# A minibinder and a Diabrotica lectin domain, mutation by mutation

Our target is a C-type lectin domain-containing protein from Diabrotica, possibly just one domain of it.

Target sequence: MGFNTLDKMFSLTTFFFLFSFCLFSGSQGDTCCAANPKNNYYLGDKKVNWANAIIACQVVGMSLVSIQSQVKQDEVSKFLQSTGVNYLGFDNGIWTSGNRLQDKVHWLWLAQEPVVYTKWDTLYNEPNNATGDEECISIINNGTTTDWNDIACNRTFYPLCEKQICCSSCQSCS

Starting minibinder, 69 residues: NDDEDQEILRNFVGVLKFVKSFQQHEPTLEQVEKAIEPAEYVMDNNEELAKLLIPKYEFLKAKEEELKQ

Predicted complex (target, then binder):
């Protein structure tokens, strides 16, 4: 009883006001400099498709995660394990912001930074585009490690959100 | 329906890319007009994603008006 008092303080009405205020308060840069909560990560509580994963994170004032380094990959793996979420295999993935939707070729994070660091699952030879339309990146547990999988964006997975990091111009932060 | 959802998402991330580029480099009128098309497509086809695009759409429309003068 008392788990996550922060969630109780963010009612739907409060969310809507905060979200609307950020959208209204000026250039895109101002919205990414909102106050940072203590928790770096939030795992959404419903499996949703990739579009709704973006929305779910924005509603809580966060962003669908981008994983630009091994340090961040390790942080994400540690966080997911601390939640007890089941992300074993392809049916139980966790959404990231990684996608190749614009040109079907180049992987980008949502802020349009190129995916340079990778942790593709080698046990399953990812990315393998197994169904021909696998244009989104999920996190999976392959039974041994936390890795990445390319998968159809219409699959439903829990969104992993991260707090936005303020930078001088609110551009793609790293 | 899955093909339509994919097209909406493709246009959505395309708008994000255009707006980021225009914040870094002054665009031409033609470039802004090409970015407005996918933004309007998303806004016509997905209200929830449209809400996320509103400030970017307003940026594009303001830039379009500026460059026409």

The site spans the target's helical residues F24, W50, A51, I54, I55 and Q58, its strand residue E135, and loops that include L101, Q102, L110, Q112 and D133.

All structures and effects on binding here come from computational prediction, with none measured in a laboratory. Each mutation is made in the binder, and each mutant is built from and compared with the best design so far, the reference.

## 1. Q to R at position 6

If we introduce Q to R at position 6, should we expect the binder to improve?

Prediction: Yes, improvement is expected. In helix 1, Q6 rests against the target's L101 and hydrogen bonds to its E135. Arginine instead forms salt bridges with target D133 and E135, suggesting that a positive charge suits this acidic patch. This mutant becomes the reference.

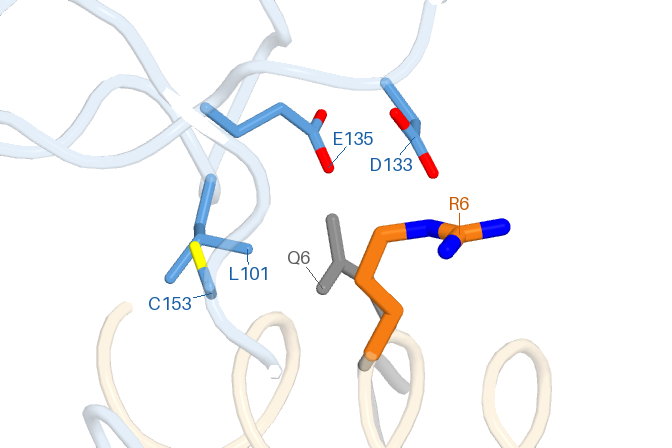
Q to R at position 6, with the old side chain gray, the new one orange, and target L101, D133 and E135 blue. The close-ups each come from a single predicted structure, whose polar contacts are dashed; only those that persist from model to model count as bonds in the text.

## 2. R to H at position 6

Is R to H at position 6 worth pursuing?

Prediction: No, it is expected to bind worse. Histidine trades the salt bridges for glutamine-like contacts with target L101 and E135, and binder R10 stops packing against target L101 and Q102. Shorter and mostly neutral, histidine probably matches the acidic patch less well. We keep R6.

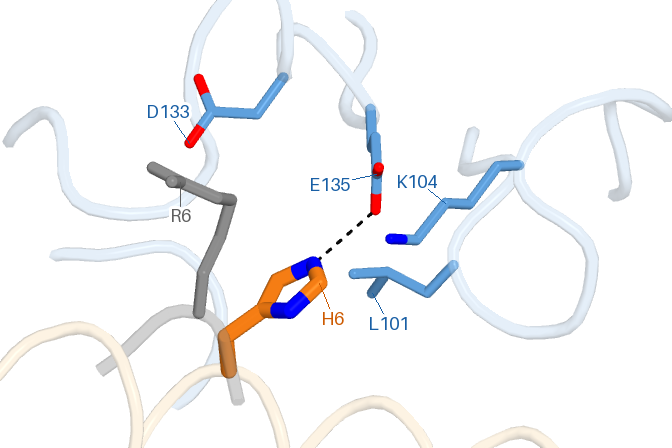
R to H at position 6, with target L101, D133 and E135.

## 3. L to V at position 16

How would you summarize the effect of L to V at position 16?

Prediction: Greatly reduced binding. L16, in helix 1, lies against target L110 and Q112. Valine may be too short to reach them, but the mutant cannot be placed reliably on the target, so its contacts are unknown. Leucine stays.

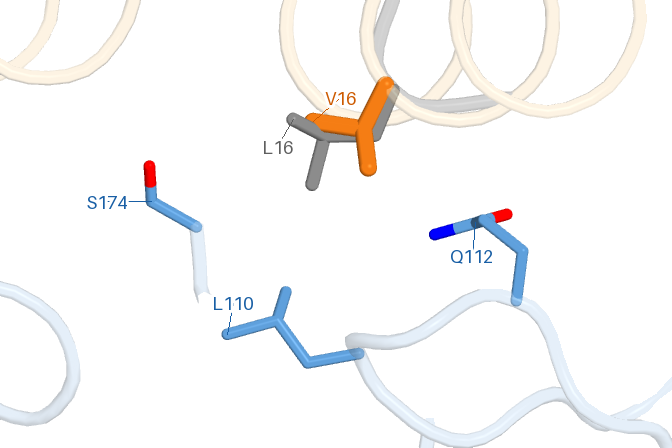
L to V at position 16, laid onto the reference pose, with target L110 and Q112.

## 4. E to G at position 48

Is E to G at position 48 likely to hurt the interaction?

Prediction: No, it should help. E48, in helix 3, presses against target I55, which glycine only grazes. The gain may come from removing a charged group from beside a hydrophobic surface. G48 joins R6 in the reference.

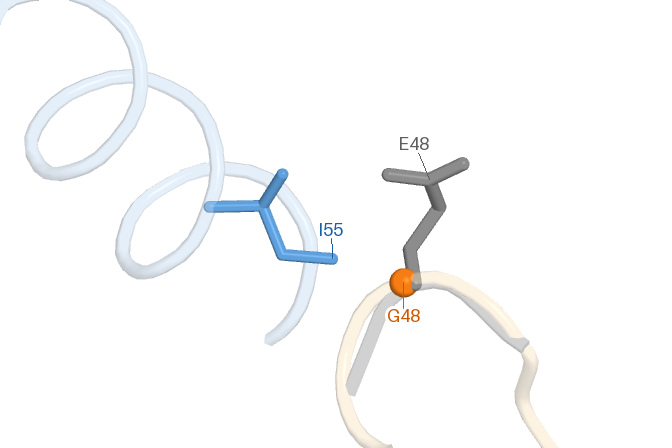
E to G at position 48 near target I55, with the old binder laid onto the new pose.

## 5. L to I at position 49

What is L to I at position 49 likely to do to binding?

Prediction: Likely diminish it sharply. In helix 3, isoleucine retains leucine's contact with target I55 and adds target A51. Binder L52 gains target I54, while the binder's own I54 loses target F15. These contacts hardly explain so large a drop, though isoleucine's branching near the backbone may suit the helix poorly. We keep L49.

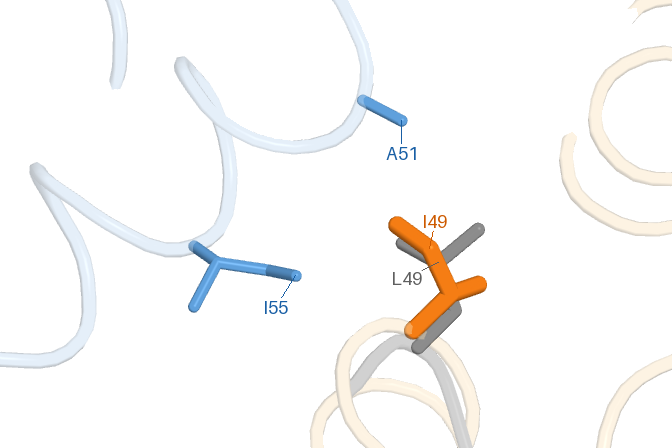
L to I at position 49, with target A51 and I55.

## 6. V to T at position 13

Is V to T at position 13 worth synthesizing for tighter binding?

Prediction: Probably not; binding looks about the same. V13, in helix 1, nestles among target W50, L101 and Q102. The similarly sized threonine packs only against W50 but hydrogen bonds to Q102. That glutamine also gains a backbone hydrogen bond with binder R10 and loses packing with binder K17. Gains and losses plausibly cancel, and valine stays.

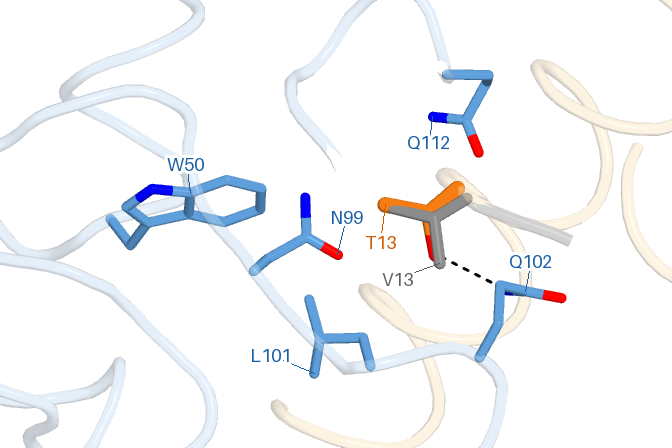
V to T at position 13, with target W50, L101 and Q102.

## 7. L to A at position 52

If we introduce L to A at position 52, should binding improve?

Prediction: No, expect a steep decline. L52, in helix 3, leans on target Q58, which alanine scarcely reaches. The binder shifts, its K20 losing a salt bridge to target E113 and its I54 losing target F15. Leucine's bulk seems to brace the interface, and we retain it.

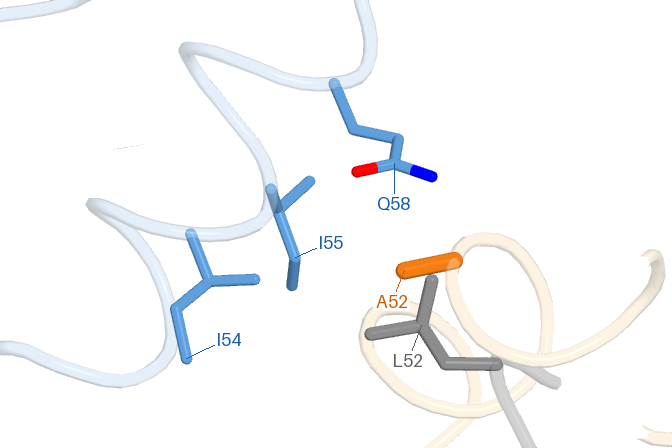
L to A at position 52, with target I54, I55 and Q58.

## 8. P to R at position 55

Is P to R at position 55 worth pursuing?

Prediction: No, it should bind far worse. P55, in helix 3, has no consistent target contact in this reference, and the mutant has no dependable bound arrangement, so contacts offer no explanation. Proline may shape the helix in a way arginine cannot. It stays.

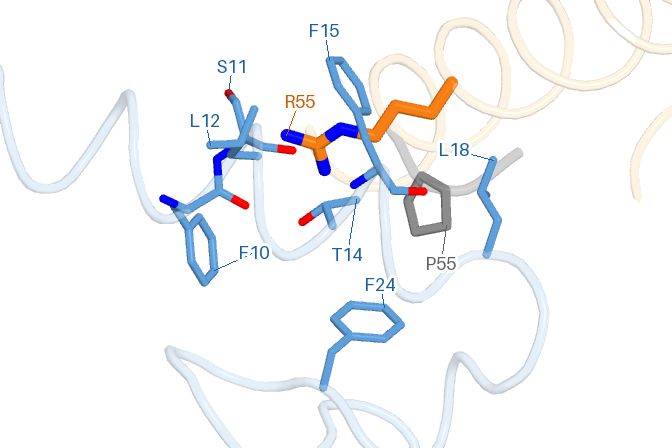
P to R at position 55, laid onto the reference pose, with target F15, L18 and F24.

## 9. A to G at position 50

How would you sum up A to G at position 50?

Prediction: Enhanced binding. Neither residue at this helix 3 position steadily touches the target. The binder repositions, and its I54 leaves target F15. The contacts do not account for the gain; perhaps glycine lets the helix settle differently. The reference now carries R6, G48 and G50.

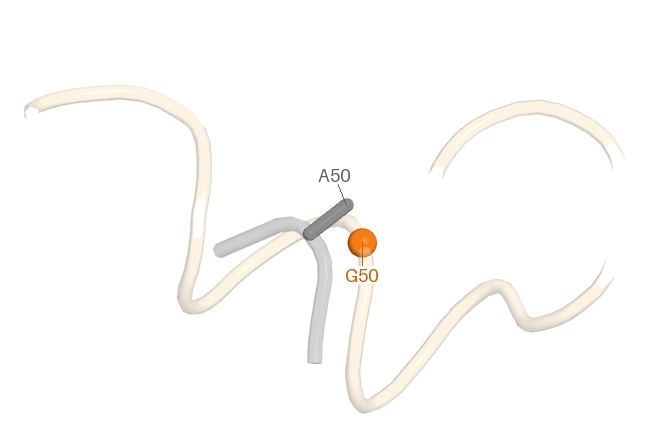
A to G at position 50, with no target residue close enough to draw.

## 10. D to A at position 2

Is D to A at position 2 likely to hurt the interaction?

Prediction: No, it probably stays about the same. D2 hydrogen bonds to target N154, whereas alanine only brushes it. Near the tip of helix 1, that bond may be worth little in competition with water. The reference keeps D2.

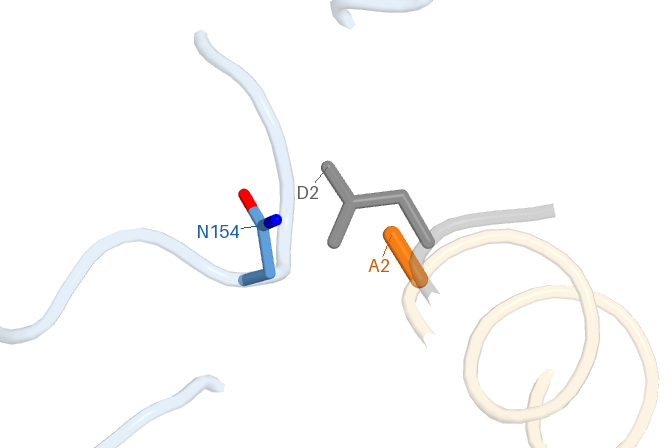
D to A at position 2, with target N154.

## 11. N to F at position 46

What is N to F at position 46 likely to do to binding?

Prediction: Likely little or nothing. N46, in a binder loop, makes only glancing contact with target I55. Phenylalanine packs against target A51 and I55, but the cost of ordering the loop may offset this. N46 remains.

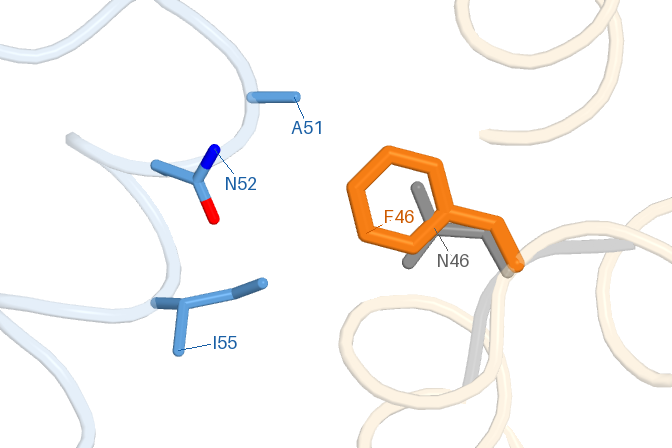
N to F at position 46, with target A51, N52 and I55.

## 12. R to P at position 6

Is R to P at position 6 worth making if we want tighter binding?

Prediction: No, it probably binds worse. R6, which in this reference pairs with target D133, gives way to a residue with no lasting target contact. The binder moves, and its D2 loses the hydrogen bond to target N154. Proline removes the charge and may also distort helix 1. We keep arginine.

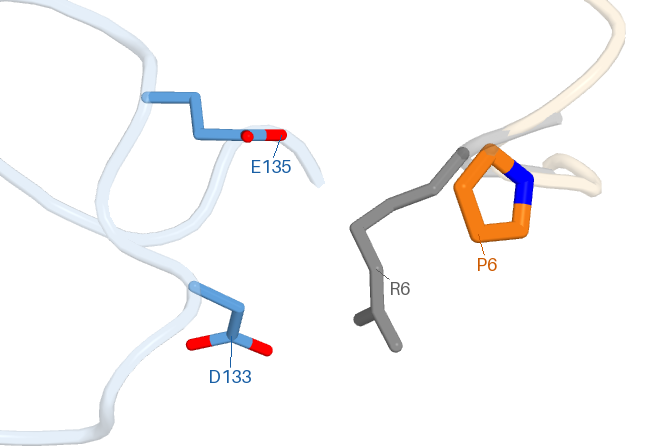
R to P at position 6, with target D133 and E135.

## 13. L to M at position 49

Should we expect an improvement from L to M at position 49?

Prediction: No, expect a decline. L49 now sits against target A51 and I55, and so does methionine, although the binder shifts. The unchanged partners leave the cause unclear, but together with the isoleucine result this suggests that leucine's particular shape matters. L49 stays.

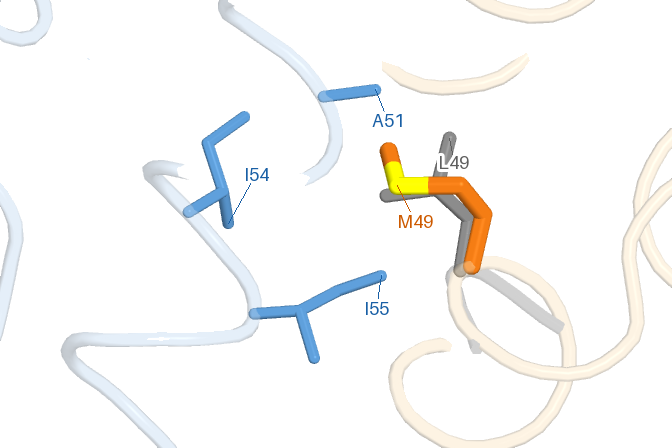
L to M at position 49, with target A51, I54 and I55.

## 14. R to L at position 10

Is R to L at position 10 worth pursuing?

Prediction: No, expect far weaker binding. R10, in helix 1, packs against target L101, hydrogen bonds to its backbone and forms a salt bridge with target E135, despite the target's positive K104 nearby. Leucine preserves only the packing. As the binder shifts, its R6 loses target D133 and approaches K104. New packing of binder K20 and L49 against target Q112 and I54, respectively, apparently cannot replace the polar contacts. We keep R10.

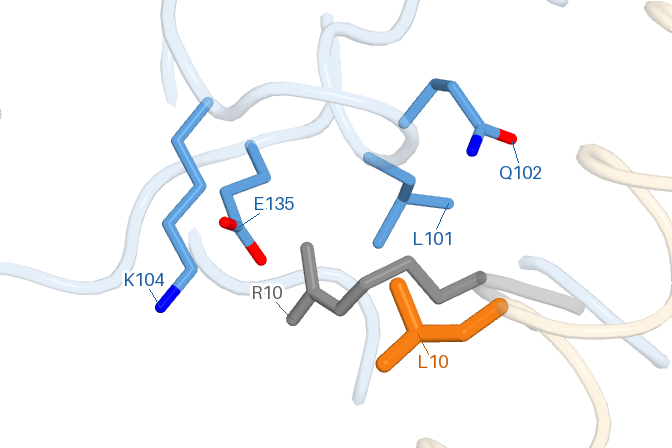
R to L at position 10, with target L101, K104 and E135.

## 15. V to E at position 13

In brief, what is the consequence of V to E at position 13?

Prediction: Greatly reduced binding. No trustworthy placement emerges for this mutant. Valine sits against the target's hydrophobic W50 and L101, where burying a charge would probably be costly. The reference is unchanged.

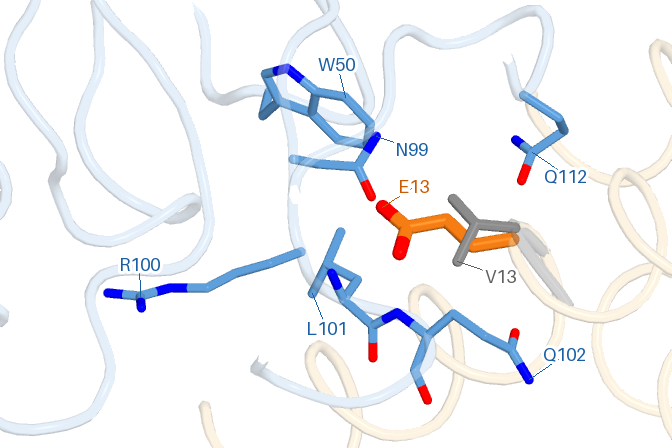
V to E at position 13, laid onto the reference pose, with target W50, L101 and Q102.

## 16. V to Y at position 13

Is V to Y at position 13 likely to hurt the interaction?

Prediction: Yes, it likely hurts a great deal. The bound arrangement is again uncertain. Tyrosine may be too large for valine's space among target W50, L101 and Q102, which fits the tolerance of the small threonine. V13 stays.

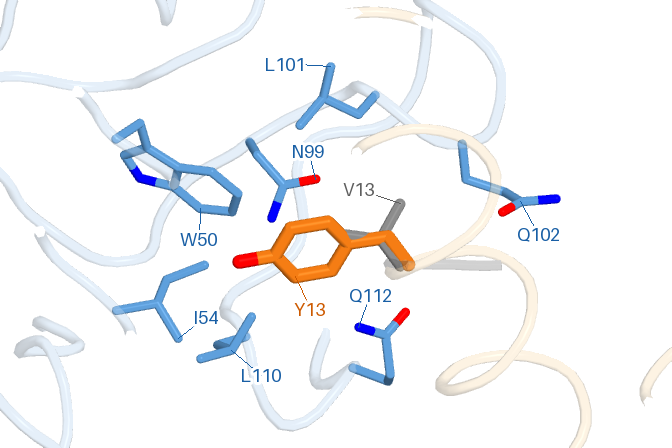
V to Y at position 13, laid onto the reference pose, with target W50, L101 and Q102.

## 17. K to Y at position 56

What is K to Y at position 56 likely to do to binding?

Prediction: Likely nothing meaningful. K56, in helix 3, forms a salt bridge with target D30. Tyrosine instead lies against target F21 and F24 as the binder shifts, so aromatic packing may roughly replace the charge pair. We retain K56.

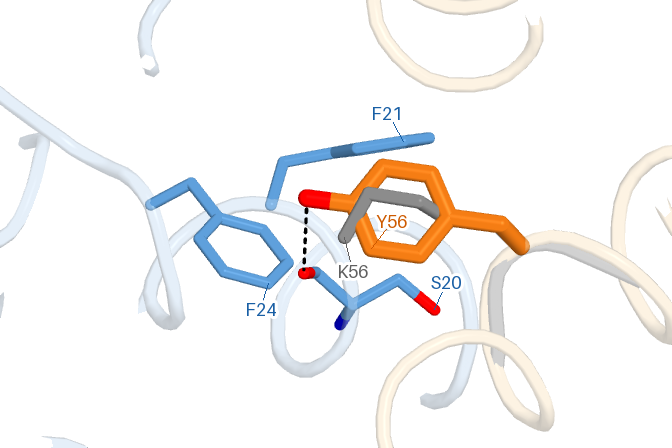
K to Y at position 56 near target F21 and F24, with the old binder laid onto the new pose.

## 18. N to H at position 46

Is N to H at position 46 worth synthesizing for tighter binding?

Prediction: Probably not; binding looks essentially unchanged. Asparagine skims target I55, and histidine skims both A51 and I55, while binder R10 gains packing against target K104. As with phenylalanine, this loop position seems to matter little. N46 stays.

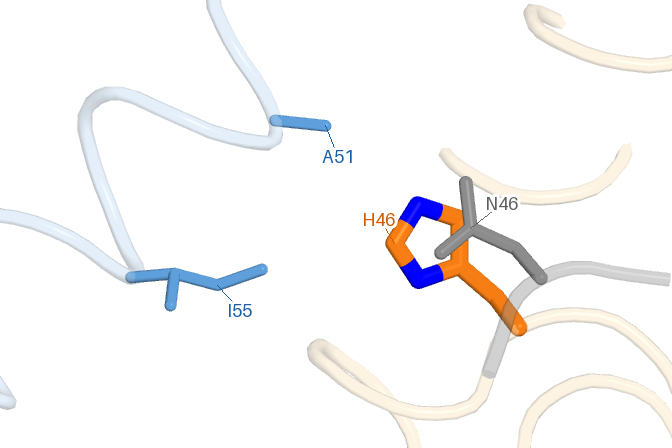
N to H at position 46, with target A51 and I55.

## What does this target want from a binder?

The best design combines Q to R at position 6, E to G at position 48 and A to G at position 50. It is predicted to bind far better than the start, with a confidently modelled interface.

Its sequence: NDDEDREILRNFVGVLKFVKSFQQHEPTLEQVEKAIEPAEYVMDNNEGLGKLLIPKYEFLKAKEEELKQ

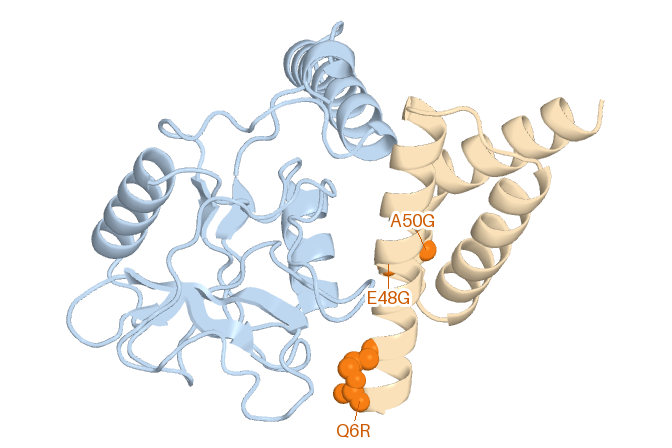
The final complex, with the target pale blue, the binder pale orange and the side chains that differ from the start as orange spheres.

On binder helix 1, the predictions favor arginines at positions 6 and 10, facing target D133 and E135. They favor a small, uncharged valine or threonine at 13 against target W50, and leucine at 16 against target L110 and Q112. Binder L9, F12, G14, K17 and K20 also make contact but are untested.

On helix 3, they favor leucines at 49 and 52 over target A51, I55 and Q58, glycines at 48 and 50, and proline at 55, which meets target F24 in the final complex. Binder positions 2, 46 and 56 tolerate the mutations tried, without predicted gain.

The predictions argue against giving up either arginine, putting a charge or a bulky ring at 13, shortening the leucines at 16 or 52, and placing arginine at 55. At 49, they disfavor even such close relatives of leucine as isoleucine and methionine.